The target, an acyl carrier protein from Pseudomonadota: MKSTEEIYERIRNILVELFEVDAAEVKPEANLYQDLDIDSIDAVDLIVELKKITGKRIQPEDFKSVRTVQDVVVEVDKLVNGDAVA

The starting antibody Fv: VH: QVQLQQSGPEDVKPGASVKISCKASGYSISSGKERWNWVKQSPGKGLEWLAHITYYGFTYYNPSLKSRATLTVDKSSSTVYLELRSLTSEDSSVYYCARLEVGKHWRPMAYWGQGTTVTVSS VL: DIVMTQTPSSLPVSLGDQASISCRSSQSLIDMFDVEKLEWYLQKPGQSPKLLIYKASNRYSGVPDRFSGSGSGTDFTLKISRVEAEDLGIYYCFQVVQLPATFGAGTKLELK

Predicted starting complex, target first:
């Protein structure tokens, strides 16, 4: 899982398959809570799935600023590809 | 108001399996956001969270179960099942089901079953 | 796993006393939405656990206002301003910010 497009597609599949989010509503700008009805309890399961697909240790703090689908993509990209300057 | 009714007590031998039911009743709550937890309490001890299942069948199991448990949900009857396999005396406990409140912002374990006593004796 | 440490393990009181129960987590309980995912439950003798407090400080419906929760991050407190006989039992804190979810070991509130 290397490109942001690959990451986005993996996250879209999680949202659709595990949380039954309407595929037509999944957009980069969609708010997880307000638009997709993903609340803080659902987020616990999302983090479990993200650990599986990235193979990385994820802490709740890592996602503190996440609100949209694109925000998740950005954070997963940081975990998988690393920020070499970080 | 949701009420949870669990199946009756089980008295079984080591190596057996049990399947505990937890049926929700009251007014309809079929929102798709329903989520159930199972909680274990050994005699004279505290509470241990075991597992959860979502309305859509997504599960997570506490590693302490060592892959001996299976949760299922029957949406049509609002019933959740916990199956425990390969029982030992360490599994002798009261098993509670709890259902989370259905809200958009926070969903604590608002509804609890009466508990099911499982006794494993040789 | 997040370890939840409750103190004291036993709290002897007289009716009418103020009681204070501590819960400390090994990691922050603040989630990605800035919500404190700390809950308090009471189990009275012979009964199922009952929800008292969610989001660290919110009383669930029907819980008397003598119960109050406070704290943030890793340090949380449940207070009972005037203990009544119906408040006796074992209090548990609980986190669900990370799976597996975990309870504290419990604090038994009992008469002196």
């Amino acid at each position: 899982m290397k490109s942001t497009e690959e990451i986005y597609e993996r996250i879209r599949n999680i949202l659709v398959e595990l949380f039954e989010v309407d595929a037509a509503e999944v957009k980069p700008e969609a708010n997880l809570y307000q638009d997709l009805d993903i609340d803080s309890i659902d987020a616990v399961d999302l983090i479990v799935e993200l650990k599986k697909i990235t193979g990385k240790r994820i802490q709740p703090e890592d996602f503190k600023s996440v609100r949209t689908v694109q925000d998740v993509v950005v954070e997963v990209d940081k975990l998988v590809n690393g920020d070499a300057v970080a | 108001q949701v009420q949870l009714q669990q199946s009756g007590p089980e008295d079984v031998k080591p190596g057996a399996s049990v399947k505990i039911s937890c049926k929700a009743s009251g007014y309809s709550i079929s929102s798709g956001k329903e989520r159930w937890n199972w909680v274990k309490q050994s005699p004279g001890k505290g509470l241990e969270w075991l597992a959860h299942i979502t309305y859509y069948g997504f599960t997570y199991y506490n590693p302490s179960l060592k892959s001996r448990a299976t949760l299922t949900v029957d949406k049509s009857s609002s019933t959740v099942y916990l199956e425990l396999r390969s029982l030992t005396s360490e599994d002798s406990s009261v098993y509670y089901c709890a259902r989370l409140e259905v809200g958009k912002h926070w969903r604590p374990m608002a509804y609890w079953g009466q508990g099911t006593t499982v006794t494993v004796s040789s | 796993d997040i370890v939840m440490t409750q103190t004291p393990s036993s709290l002897p009181v007289s009716l009418g006393d103020q009681a204070s129960i501590s819960c400390r987590s090994s990691q922050s309980l603040i989630d990605m939405f800035d919500v404190e995912k700390l809950e308090w439950y009471l189990q009275k003798p012979g009964q199922s656990p009952k929800l008292l407090i969610y989001k660290a400080s919110n009383r669930y419906s029907g819980v008397p206002d003598r119960f109050s929760g406070s704290g943030s991050g890793t340090d949380f407190t449940l207070k009972i301003s005037r203990v009544e006989a119906e408040d006796l039992g074992i209090y548990y804190c609980f986190q669900v910010v990370q799976l597996p979810a975990t309870f504290g070991a419990g604090t038994k509130l009992e008469l002196k």

The site is an acidic, largely helical surface. The target's Asp39, Asp42 and Asp45 face basic heavy-chain residues, while its Tyr33, Ser40 and Ile41 meet light-chain loops. All structures and binding effects here are computed, not measured. Numbering is sequential along each chain, and antibody residues are marked heavy or light; all others are the target's.

The first candidate has histidine in place of heavy Phe58, serine in place of light Asp31 and tyrosine in place of light Lys37. The phenylalanine lies against Leu18, Asp45 and Glu49, the aspartate grazes Ser40, and the lysine hydrogen-bonds to Ser40's backbone. With these substitutions, the modelled complex seems more loosely bound. No reliable pose emerges, and the blame cannot be divided.

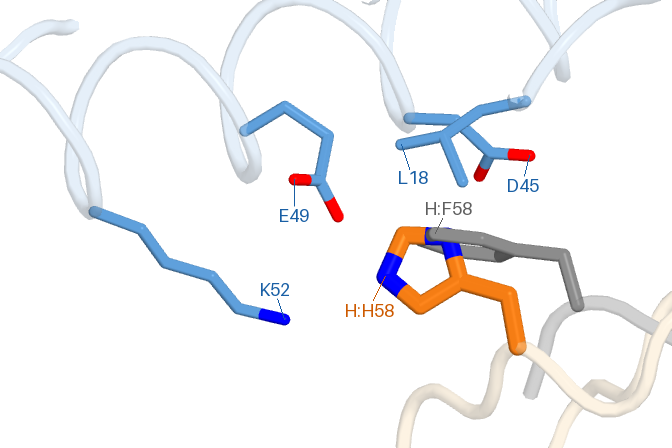
Histidine in place of heavy Phe58 near Leu18, Asp45 and Glu49, with the old side chain gray, the new one orange and target residues blue. These views use one predicted model apiece and draw its polar contacts as dashes; the description keeps to bonds found in a majority of the models.

Next comes arginine in place of light Phe33, whose CDR-L1 ring rests against Tyr33, Asp39 and Ser40. This is predicted to impair binding severely. The pose is uncertain, but a flexible, charged chain may be a poor stand-in for a flat, nonpolar ring.

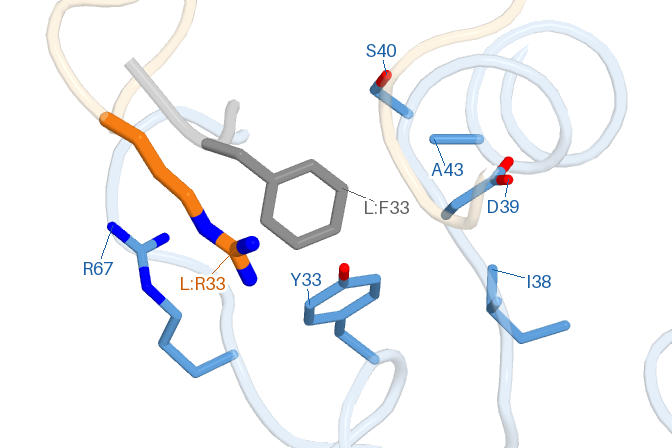
Arginine in place of light Phe33, overlaid on the earlier pose near Tyr33, Asp39 and Ser40.

Glutamate in place of light Phe33 brings the opposite charge to those neighbors. It is likely a setback, again without a dependable pose. Since both charges fare poorly, losing the ring is the simplest explanation.

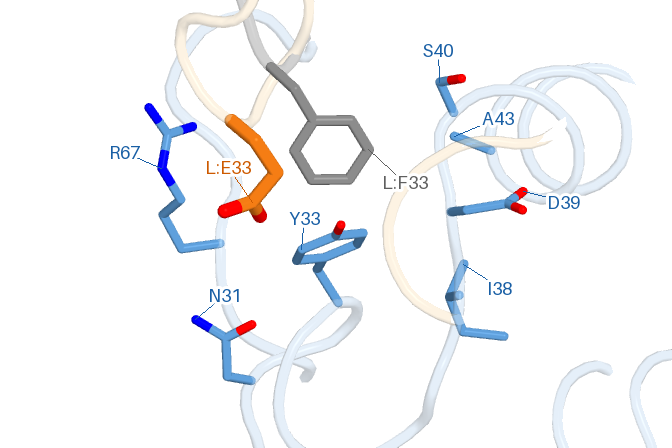
Glutamate in place of light Phe33 near Tyr33, Asp39 and Ser40.

With proline in place of light Phe33, at the same patch, the computed complex seems far more loosely bound. Its arrangement is unresolved. Proline is nonpolar, but presumably too short to cover the same surface, and it constrains the backbone.

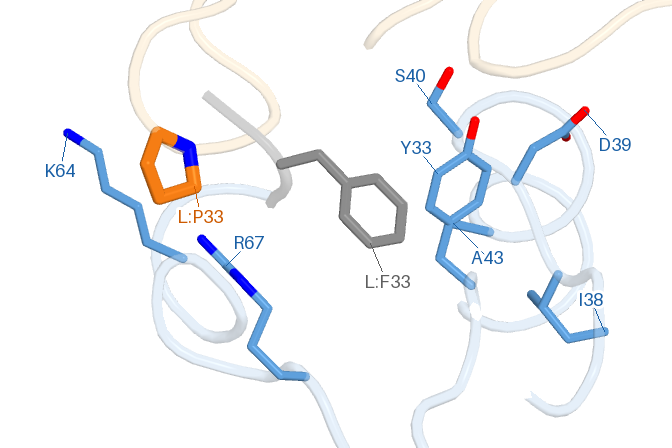
Proline in place of light Phe33, overlaid on the earlier pose near Tyr33, Asp39 and Ser40.

Another candidate combines histidine in place of heavy Arg35, leucine in place of heavy Lys104 and glutamate in place of light Met32. The arginine forms salt bridges with Asp42 and Asp45, the lysine brushes Asp37 and Asp39, and the methionine touches Phe63, Val66 and Arg67. Together the substitutions are expected to impair binding greatly. No trustworthy pose results, though making the antibody more negative plausibly suits this acidic site badly.

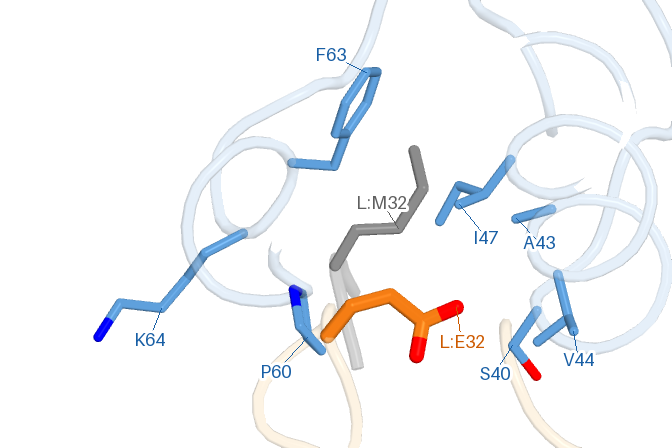
Glutamate in place of light Met32 near Ser40, Pro60 and Phe63.

Lysine in place of light Phe33 returns to the ring beside Tyr33, Asp39 and Ser40. It is likely a major setback, and the model cannot place the antibody with confidence. As with arginine, a positive charge near Asp39 apparently cannot repay the lost packing.

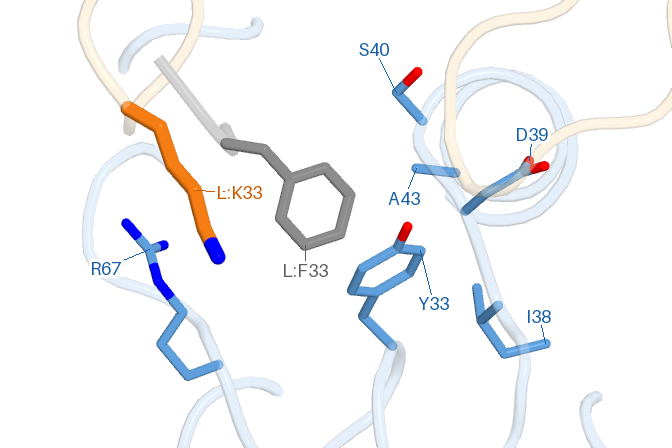
Lysine in place of light Phe33, overlaid on the earlier pose near Tyr33, Asp39 and Ser40.

With valine in place of light Asp34, which only skims Lys64, the predicted complex seems more loosely bound. The pose is in doubt, and so faint a contact explains little.

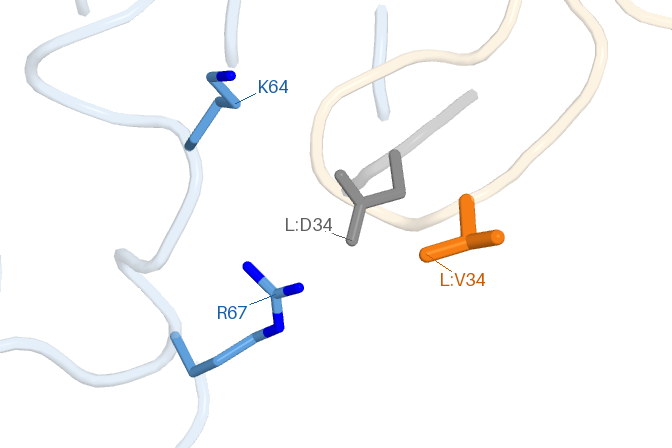
Valine in place of light Asp34 near Lys64 and Arg67.

The next candidate has threonine in place of heavy Ser30, threonine in place of heavy Tyr56 and arginine in place of heavy Lys104. The serine makes no lasting contact, the CDR-H2 tyrosine leans on Glu20, and the lysine brushes Asp37 and Asp39. The combination is predicted to improve binding and becomes the running best. Heavy Thr56 hydrogen-bonds to Leu18's backbone and nestles against Leu18, Phe19 and Glu20, while heavy Thr30 and heavy Arg104 contribute little or no contact. A short hydroxyl side chain may fit closer than tyrosine, but no substitution can be credited individually.

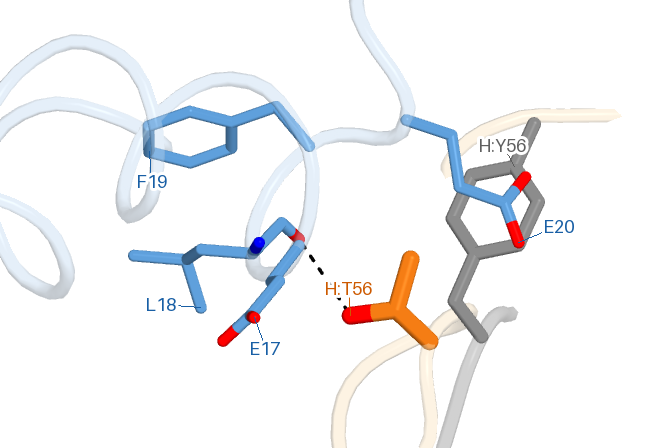
Threonine in place of heavy Tyr56 near Leu18, Phe19 and Glu20.

On this new base come glutamine in place of heavy Phe58, tyrosine in place of heavy Arg104 and glutamate in place of heavy Arg107. The old residues respectively lie against Glu17, Leu18 and Glu49, graze Tyr33 and Asp39, and form salt bridges with Asp39 and Asp42. The trio is likely a setback. Heavy Gln58 touches Leu18 and Asp45, heavy Tyr104 skims Asp37, and heavy Glu107 sits close to Asp39. The pose shifts, and heavy Arg35 loses its bridge to Asp45. Trading attraction for repulsion is one plausible cause.

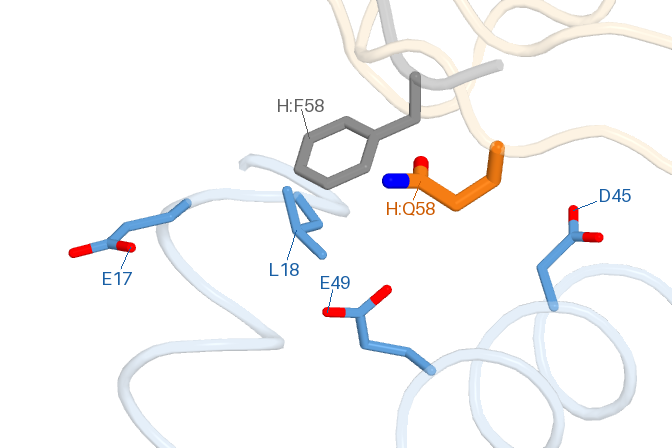
Glutamine in place of heavy Phe58 near Leu18, Asp45 and Glu49.

Serine in place of light Asp31 now appears alone, removing an aspartate that hydrogen-bonds to Ser40 in the running best. The modelled complex seems far more loosely bound. No clear pose is found; serine may be too short, or too weak an acceptor, to keep that bond.

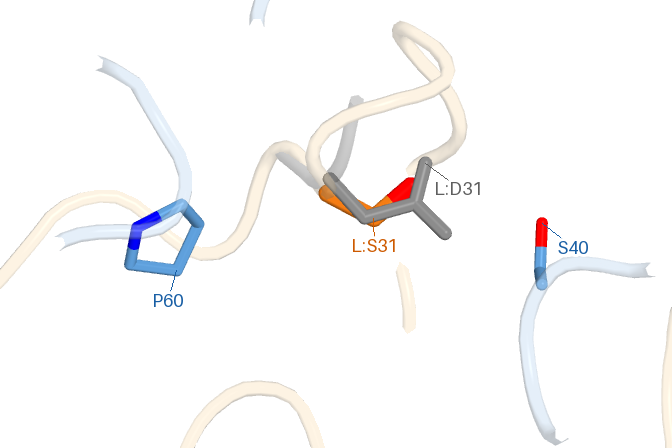
Serine in place of light Asp31, overlaid on the earlier pose near Ser40 and Pro60.

Serine in place of heavy Tyr60, which touches Val48, is expected to make no difference to binding and is not kept. The serine hydrogen-bonds to Asp45, but the pose moves and heavy Trp106 leaves Ser40 and Ile41. Gains and losses may cancel.

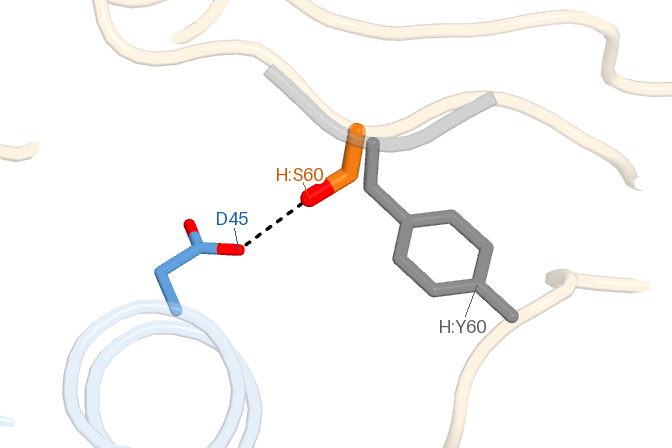
Serine in place of heavy Tyr60 near Asp45, with the old antibody overlaid on the new pose.

Glycine in place of heavy Pro108 alters a CDR-H3 residue that makes no consistent contact. It is likely an improvement and joins the running best. The glycine also stays clear of the target, but the pose shifts. Heavy Gly32 gains a backbone hydrogen bond to Glu20, heavy Arg104 bonds to Gln34's backbone and heavy Phe58 regains Asp45, while some other contacts lapse. A more flexible loop may let the antibody settle better.

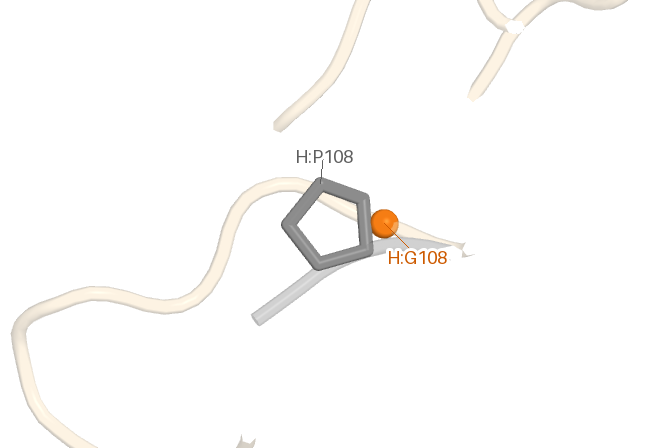
Glycine in place of heavy Pro108, with the old antibody overlaid on the new pose and no target residue close enough to draw.

With glutamate in place of light Lys55, a CDR-L2 residue just brushing Tyr33, the computed complex seems more loosely bound. The glutamate makes no lasting contact, and the new hydrogen bonds to Glu20 and Gln34 disappear. Longer-range repulsion from the acidic target could be responsible.

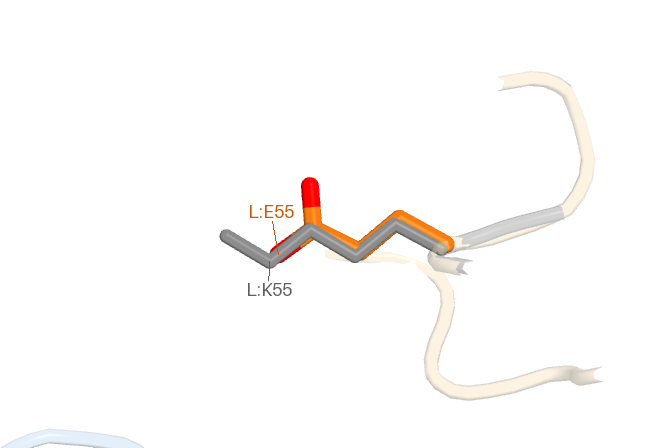
Glutamate in place of light Lys55, with the old antibody overlaid on the new pose and no target residue close enough to draw.

Phenylalanine in place of light Val35, which rests against Tyr33, is predicted to impair binding. The ring still meets Tyr33 and heavy Arg104 gains a bond to that residue's backbone, but heavy Arg35 loses its packing against Ile41. The extra bulk may nudge the interface out of register.

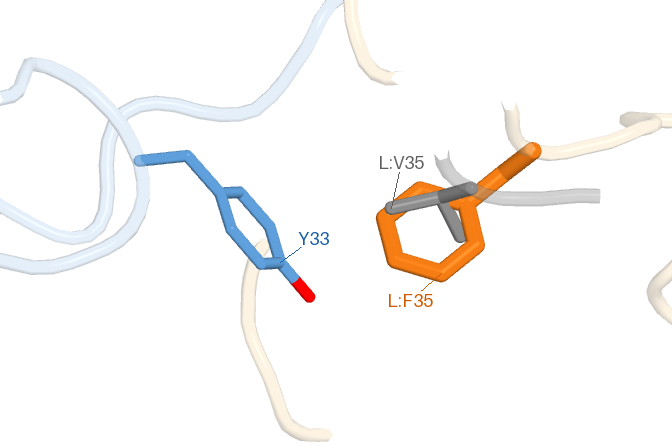
Phenylalanine in place of light Val35 beside Tyr33.

The following candidate has leucine in place of heavy Val102, phenylalanine in place of heavy Gly103 and asparagine in place of light Asp31. The valine is out of regular contact, the glycine grazes Asp37, and the aspartate hydrogen-bonds to Ser40 while sitting near the like-charged Asp39. This is likely a major setback, with no credible pose. Crowding in CDR-H3 or a weaker bond to Ser40 could each contribute.

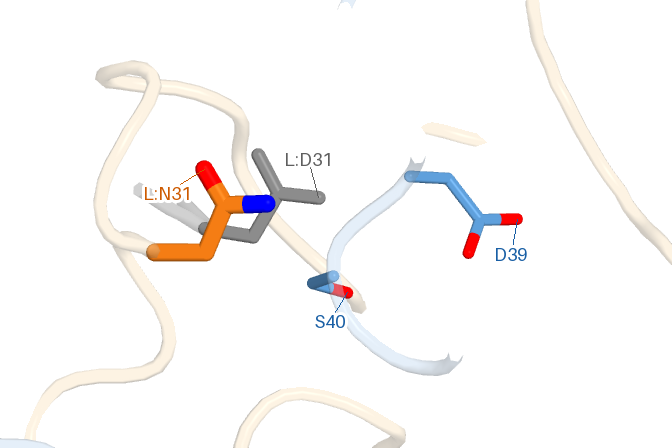
Asparagine in place of light Asp31 near Asp39 and Ser40.

Alanine in place of light Val97 trims a CDR-L3 residue that touched Pro60 at the start but no longer does. The modelled complex seems more tightly bound, and this becomes the running best. Alanine makes no stable contact either, so the contacts leave the gain unexplained.

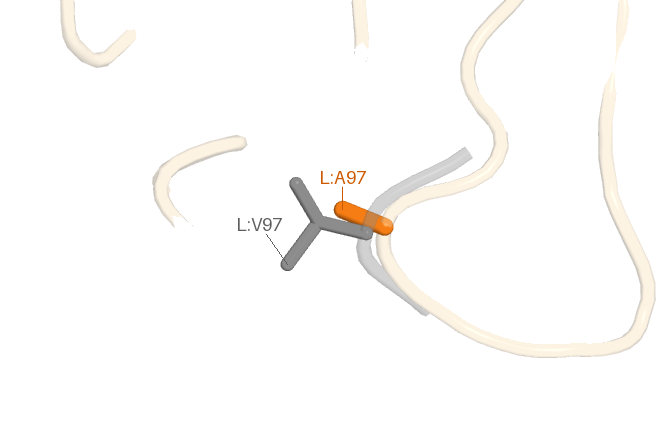
Alanine in place of light Val97, with no target residue close enough to draw.

Histidine in place of light Phe33 exchanges the ring that now spans Tyr33, Asp39, Ser40 and Arg67. It is expected to impair binding severely. Histidine keeps Tyr33 and Asp39 and hydrogen-bonds to Ile38's backbone, but gives up Ser40 and Arg67, and heavy His105 loses its bond to Tyr33's backbone. Given the other replacements here, the position appears to need a broad, nonpolar ring.

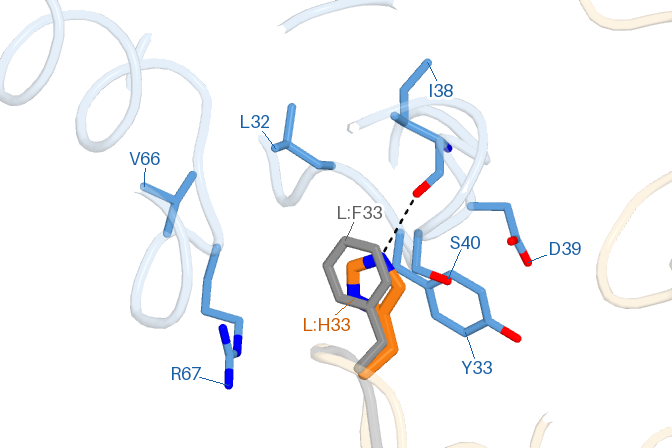
Histidine in place of light Phe33 near Tyr33, Ile38, Asp39, Ser40 and Arg67.

Isoleucine in place of heavy Thr56 removes a residue that hydrogen-bonds to Leu18's backbone and touches Leu18 and Glu20. It is likely a wash and is not kept. Only the packing against Leu18 remains, which suggests that the hydrogen bond is dispensable.

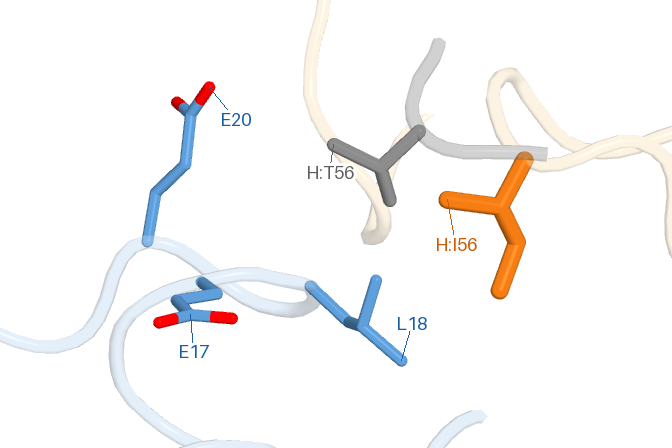
Isoleucine in place of heavy Thr56 near Glu17, Leu18 and Glu20.

The best design overall carries heavy Thr30, Thr56, Arg104 and Gly108, along with light Ala97. It is predicted to bind far better than the start, with moderate confidence in the modelled interface.

The final sequence: VH: QVQLQQSGPEDVKPGASVKISCKASGYSITSGKERWNWVKQSPGKGLEWLAHITYTGFTYYNPSLKSRATLTVDKSSSTVYLELRSLTSEDSSVYYCARLEVGRHWRGMAYWGQGTTVTVSS VL: DIVMTQTPSSLPVSLGDQASISCRSSQSLIDMFDVEKLEWYLQKPGQSPKLLIYKASNRYSGVPDRFSGSGSGTDFTLKISRVEAEDLGIYYCFQVAQLPATFGAGTKLELK

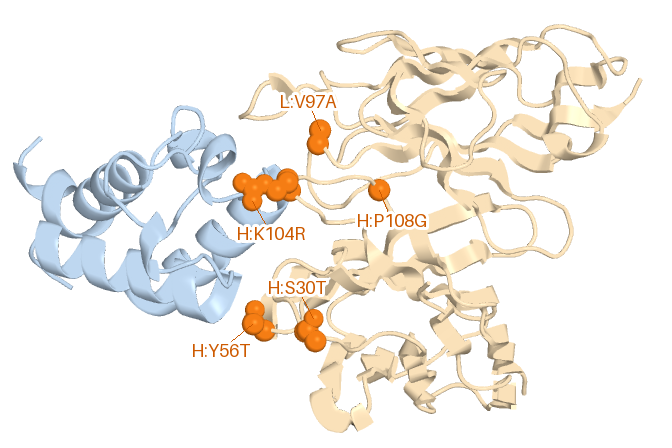
The final complex, with the target pale blue, the antibody pale orange and side chains that differ from the start shown as orange spheres.

The predictions favor phenylalanine at light 33, covering Tyr33, Asp39, Ser40 and Arg67, with aspartate at light 31 bonding to Ser40 and a compact valine at light 35. Basic side chains meet the target's acids: heavy Lys33 pairs with Asp37, heavy Arg35 with Asp42 and Asp45, and light Lys37 with Asp39, though none was changed alone. Near Leu18, heavy 56 accepts threonine or isoleucine beside heavy Phe58, while heavy Trp106, light Val96 and light Leu99 cover Ile41 and Val44. Small residues are favored at heavy 108 and light 97, just out of contact. The predictions argue against replacing light Phe33, light Asp31 or light Asp34, adding bulk at light 35, or turning basic residues acidic near this negatively charged surface.